Student: What is the target, and where does the binder sit?

Tutor: It is a bacterial NADPH-dependent FMN reductase-like domain-containing protein. The site combines helices with a neighboring loop, along which a strand of the 94-residue minibinder lies. Every structure and outcome here is computed, with nothing measured in a lab.

Student: Here is the target sequence: MKTLILNGSPRINGDTSRLIKKFTEKKIDEYKIVDAYRCNISACLDCRNCWKNNGCSINDEMQEIYKYIQECDNILIASPLYFSELTGKLLDVGSRLQTYFCARFFRNEEPIVKSKKGAVILVGGGDGHIDKAYSTACTLLHHMNCSNIHEVVYSHNTNTRPAINDKNTLMGLNSIYDFFMNNE

And the starting binder: NKVKYKLEDPSDFFEKISEEALKEAKKVAERLGATYEGGFPFKEEGNIVTIKAIFRNPKTGKRYRISVTFKIEVDKKKRELALELLDVSVEELN

A model of the two together, with the target as the first chain:
Amino acid sequence: MKTLILNGSPRINGDTSRLIKKFTEKKIDEYKIVDAYRCNISACLDCRNCWKNNGCSINDEMQEIYKYIQECDNILIASPLYFSELTGKLLDVGSRLQTYFCARFFRNEEPIVKSKKGAVILVGGGDGHIDKAYSTACTLLHHMNCSNIHEVVYSHNTNTRPAINDKNTLMGLNSIYDFFMNNE
Amino acid sequence: NKVKYKLEDPSDFFEKISEEALKEAKKVAERLGATYEGGFPFKEEGNIVTIKAIFRNPKTGKRYRISVTFKIEVDKKKRELALELLDVSVEELN
């Protein structure tokens, strides 16, 4: 089982990053973490090469991520909420999935054969709205061919309680783990 | 019977399906006295799509998973998505 993890957190030891560590700590066979704030991945430049040609023309770290997306079984998106949305750098990485939209929409091709399971972890300092960020994350997962997406795990009020101390959040991590390991 | 949407933007596929599912789920939720709590897990098998939404009755605290199933047709040449409602089901949660 191979799992791609997209981390939207700017902080190495922030709540989101600690949840990812907790999630992988038990037993994920193989995983790859894309750290949006520390990776060498440009946002889409709207060059439109992928309207006619397969793949993205930008030669950066995203090329290795496209290869991993082809092979992986599970995709987890984990991000803090900035203005009720995913973080900007995570959205920059997500913009590179435009090549999958263009393959399907303009070239009538299926760029990803393996159907995947997806999940979303959102982290908020307060108790705000998550629907916009979850919808954005699910859209990204769908374009990566996640045909089965887990219920959102939302860790809230982390300004007063670390996410790793939130019992409901930890139960949610276990639920995602079981979901990824289930053959359904 | 069928509802049709034009697909012009990368987000339209997921957003239009989710919007229609939530619209159908809310009709059932009103009879349960329940309001939308969040989340819409998505499962696609061939041309069948199931969206699941969580609702909660604020007076009783009971939670419900309302699952909405569509048959979908995507015409990539016309850039159209067609949705046909197949089922709406309710599961009471703990």

What happens with P to F at position 41?

Tutor: Computed binding goes up sharply, and this variant becomes the current lead. In the binder's second strand, P41 rests against target E151, whereas F41 lies against N148 and I149. Binder F42 and E44 also gain contacts with target H142, though E44 stops packing against S147. Phenylalanine offers a broad nonpolar surface and probably suits a strand better than proline.

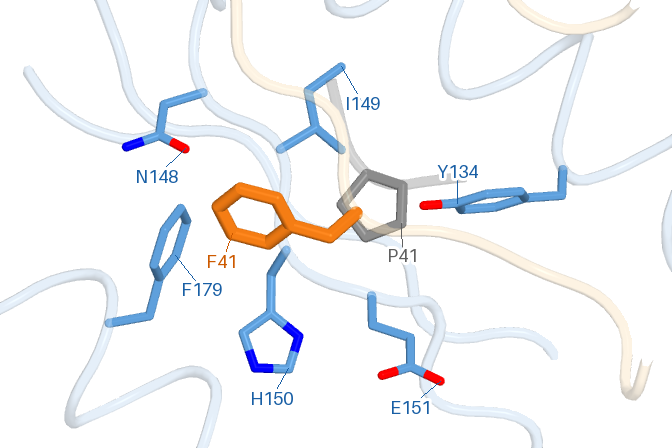
P to F at position 41 near target N148, I149 and E151, with the old side chain gray, the new one orange and target residues blue. Dashes in these pictures mark polar contacts in a single prediction; the discussion ignores those that don't recur across predictions.

Student: And E to K at position 44?

Tutor: The modelled interface deteriorates badly, so E44 stays. On the same strand, glutamate hydrogen bonds to target H142 and pairs its backbone with S147. Lysine loses the H142 bond and pairs with I149 instead, while binder F42 also leaves H142. The strand seems to shift, and new contacts elsewhere do not compensate.

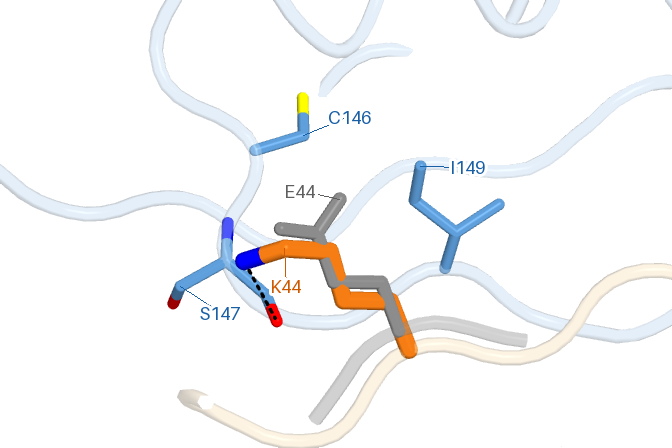
E to K at position 44 near target S147 and I149, with the old binder laid onto the new pose.

Student: What about G to I at position 39?

Tutor: It is disfavored by the calculation and dropped. This loop glycine only grazes target I130, D131, Y134 and V152. Isoleucine settles against E151 and V152, so added contact is not necessarily a gain. The loop may need glycine's backbone freedom.

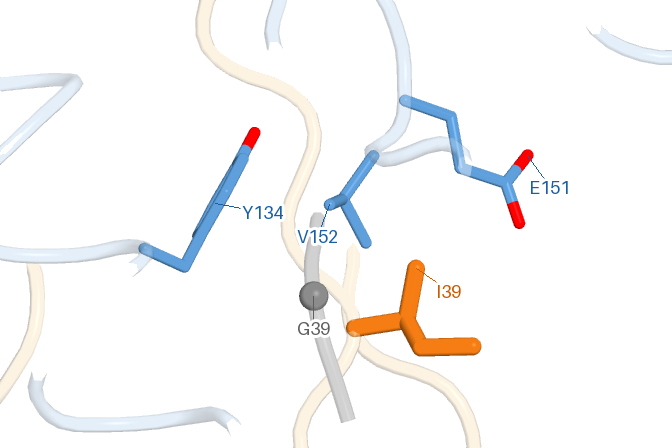
G to I at position 39, with target Y134, E151 and V152.

Student: How does K to Y at position 76 fare?

Tutor: The modelled interface improves, and Y76 joins F41 in the current lead. In this binder loop, lysine hydrogen bonds to target N108. Tyrosine trades that for packing against R104 and F105, plausibly because its ring suits both arginine's flat surface and an aromatic neighbor.

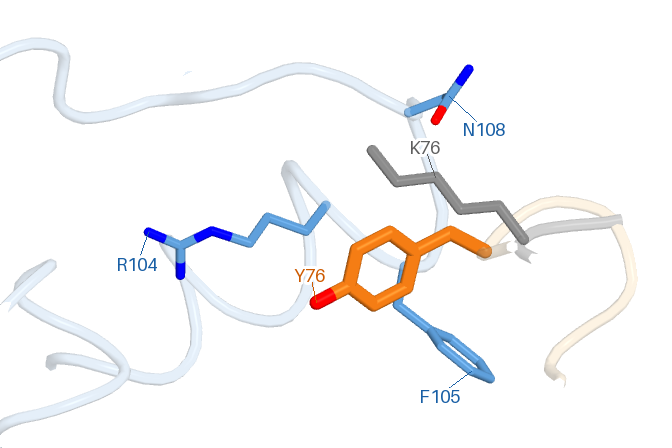
K to Y at position 76, with target R104, F105 and N108.

Student: With Y76 in place, what does G to I at position 39 do?

Tutor: Computed binding goes down steeply, and glycine remains. This time isoleucine merely brushes target D131 and Y134. Binder F40 moves from target Y134 to I130 and V152, and binder F42 loses its packing against H142 and S147. A branched side chain here appears to disturb its neighbors.

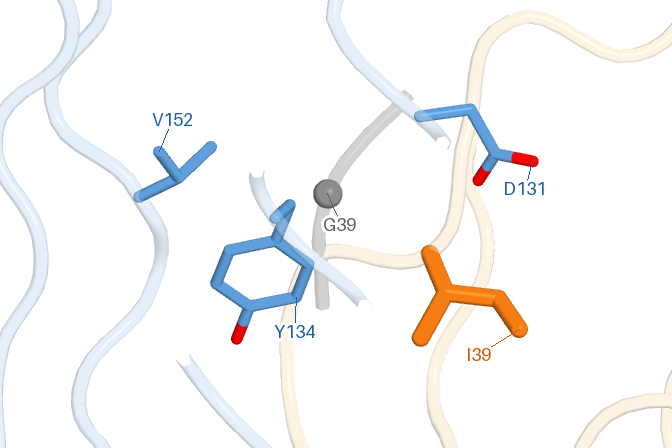
G to I at position 39, with target D131, Y134 and V152.

Student: And F to E at position 41?

Tutor: The calculation strongly disfavors it, so F41 is kept. The ring's contacts with target I149 and H150 vanish, and glutamate sits against target E151. Lost nonpolar packing and repulsion between negative charges probably both contribute.

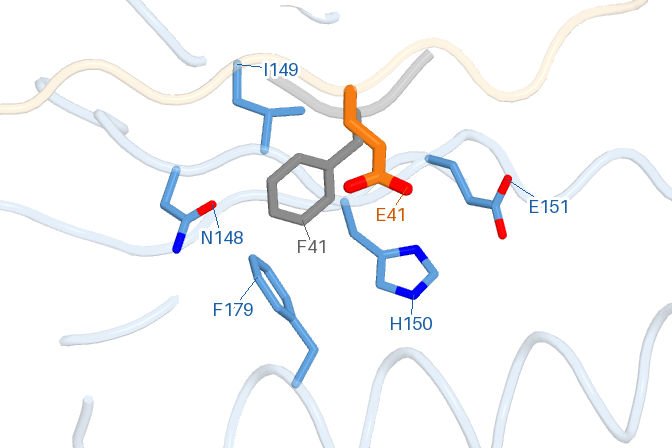
F to E at position 41, with target I149, H150 and E151.

Student: What about L to G at position 7 together with F to N at position 40?

Tutor: Computed binding goes down a long way, and neither is kept. In the current lead, first-strand L7 skims target F105, while loop residue F40 lies against target Y134 and makes a backbone hydrogen bond to it. The variant cannot be placed reliably, so its contacts are unknown. Glycine might weaken the strand, and asparagine lacks the aromatic surface, but their effects cannot be separated.

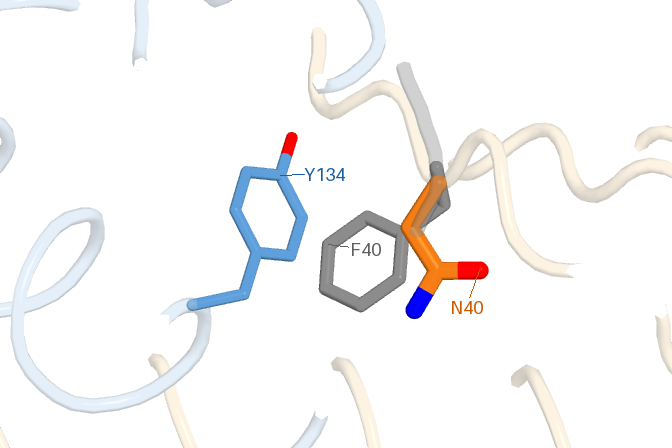
F to N at position 40 beside target Y134, with the variant laid onto the earlier design's pose.

Student: And D to G at position 9 with Y to H at position 36?

Tutor: The pair is favored by the calculation, and both enter the current lead. Before and after, these loop positions make only glancing contact, 9 with target F101 and 36 with target D131. Binder F14 gains packing against target H142, which may help, but the local contacts do not explain the result, and neither substitution can take the credit alone.

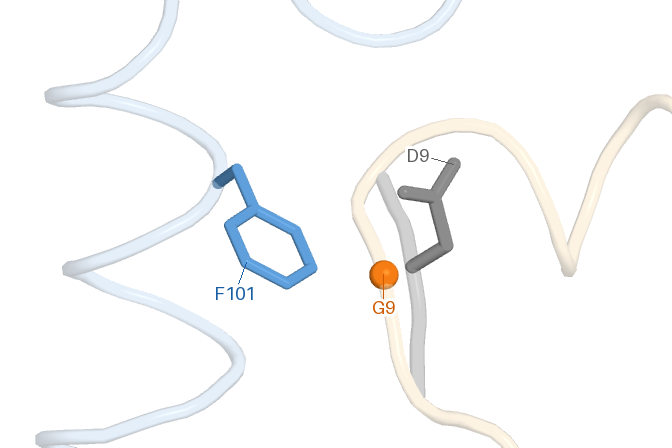
D to G at position 9, with target F101.

Student: What does F to A at position 42 do?

Tutor: The modelled interface deteriorates severely, so F42 stays. From the second strand, its ring nestles against target H142, S147 and I149. Alanine keeps the backbone hydrogen bond to I149 but loses that packing, suggesting that backbone pairing alone is insufficient.

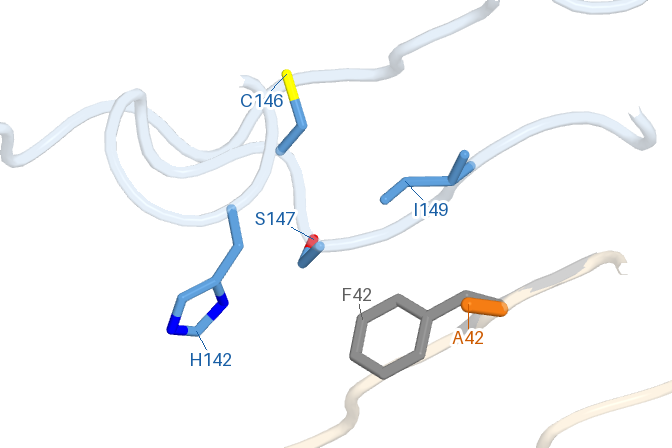
F to A at position 42, with target H142, S147 and I149.

Student: How about E to D at position 44?

Tutor: Computed binding goes down, and glutamate is retained. Aspartate preserves the hydrogen bonds to target H142 and S147 and adds packing against S147. However, binder F41 loses target H150, and binder F42 loses S147. The shorter side chain may tug the strand out of position to reach its partner.

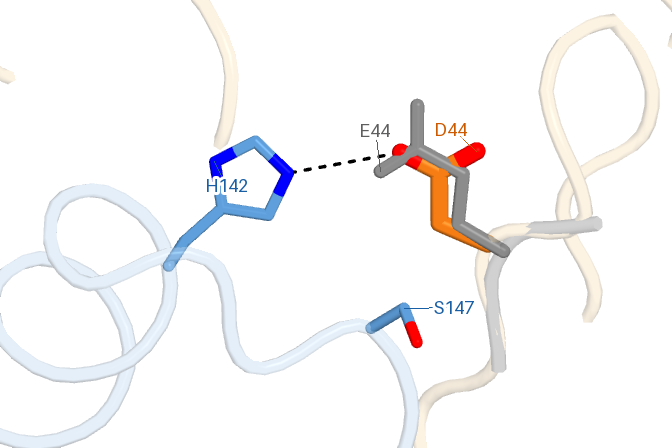
E to D at position 44, with target H142 and S147.

Student: What about F to M at position 40 plus F to S at position 41?

Tutor: This variant is disfavored by the calculation, leaving the current lead unchanged. M40 still touches target Y134 but lacks the backbone hydrogen bond. S41 keeps target E151 while losing I149 and H150, and binder F14 parts from target H142. Reduced aromatic packing is a plausible cause, though either substitution could be responsible.

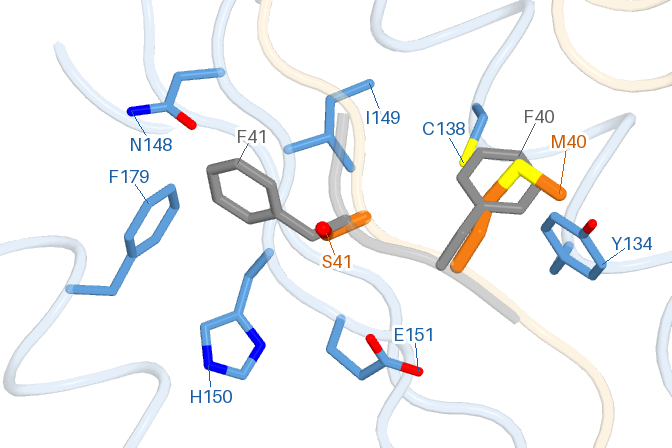
F to M at position 40 and F to S at position 41, with target Y134, I149, H150 and E151.

Student: And F to Q at position 13 with G to V at position 39?

Tutor: The modelled interface deteriorates greatly, and both are discarded. In the binder's first helix, Q13 meets target H142 as F13 does, while V39 presses against target V152, which glycine only grazes. The result fits the earlier trouble with branching at 39, but losing the ring at 13 could also matter.

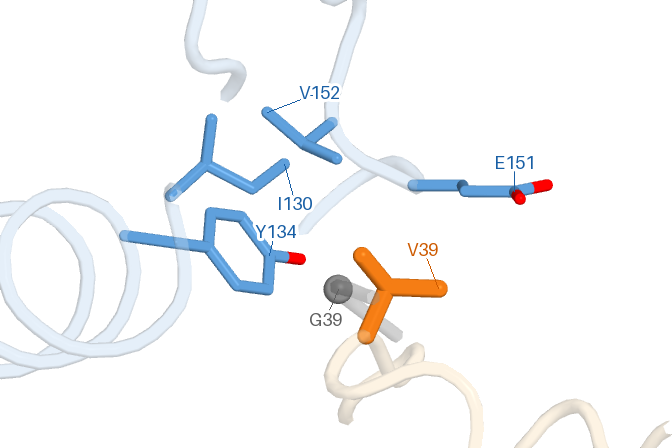
G to V at position 39, with target I130, Y134, E151 and V152.

Student: What happens with R to M at position 79?

Tutor: Computed binding goes down, so R79 remains. Either side chain reaches target F105 from the fifth strand, but with methionine, binder Y76 loses its hold on R104 and F105. Arginine may help position that tyrosine.

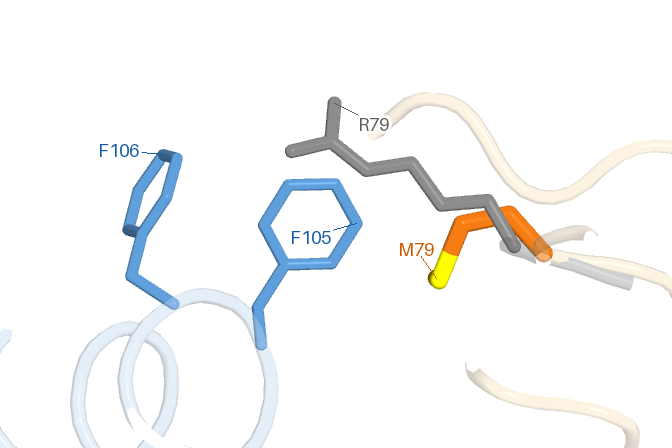
R to M at position 79, with target F105 and F106.

Student: And F to Y at position 14?

Tutor: It is heavily disfavored by the calculation and is not kept. From the first helix, F14 contacts target C138, H142 and I149. Tyrosine lies against S135 and C138 instead, and binder F42 loses its packing against H142 and S147. The added hydroxyl probably fits poorly in this snug, largely nonpolar spot.

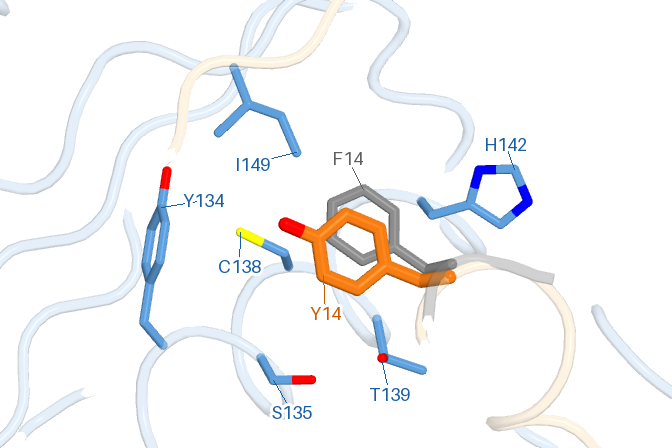
F to Y at position 14, with target S135, C138, H142 and I149.

Student: What does F to M at position 40 do by itself?

Tutor: Computed binding goes down markedly, and F40 stays. Methionine keeps both the packing and the backbone hydrogen bond with target Y134, yet binder F14 again loses target H142. The ring may support the surrounding arrangement. The contacts do not explain why the penalty is larger here than alongside S41.

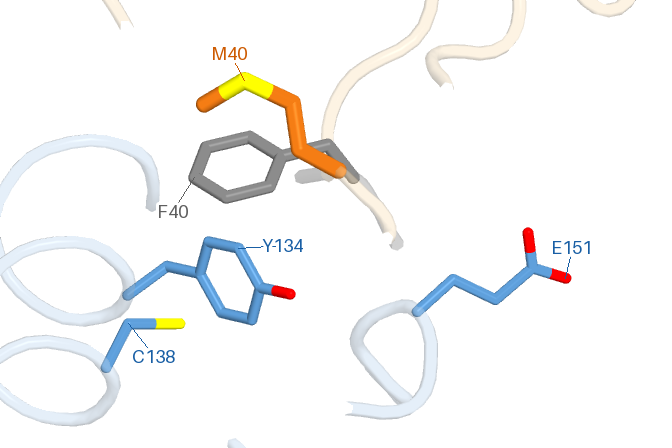
F to M at position 40, with target Y134, C138 and E151.

Student: Which design comes out best overall?

Tutor: The one combining D to G at position 9, Y to H at position 36, P to F at position 41 and K to Y at position 76. Its computed binding is far above the starting binder's, and its interface is confidently predicted.

Its sequence is: NKVKYKLEGPSDFFEKISEEALKEAKKVAERLGATHEGGFFFKEEGNIVTIKAIFRNPKTGKRYRISVTFKIEVDYKKRELALELLDVSVEELN

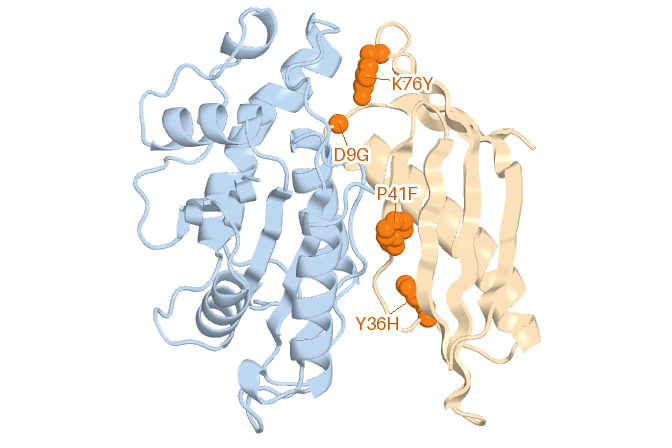
The whole final complex, with the target pale blue, the binder pale orange and side chains that differ from the start as orange spheres.

Student: So what does this target want from a binder?

Tutor: The predictions favor a strand whose backbone pairs with target S147 and I149, surrounded by aromatic side chains. Binder F41 covers target I149 through E151, binder F14 and F42 share H142 and I149, and binder F40 meets Y134. At binder position 44, glutamate is preferred for hydrogen bonding to H142. On a second patch, the calculation favors tyrosine at 76 against target R104 and F105, with arginine at 79 alongside. Binder G9 and H36 are supported only as a pair.

The predictions argue against branched residues replacing glycine at 39, methionine at 40, proline or a negative charge at 41, alanine at 42, lysine or the shorter aspartate at 44, methionine at 79 and an added hydroxyl at 14.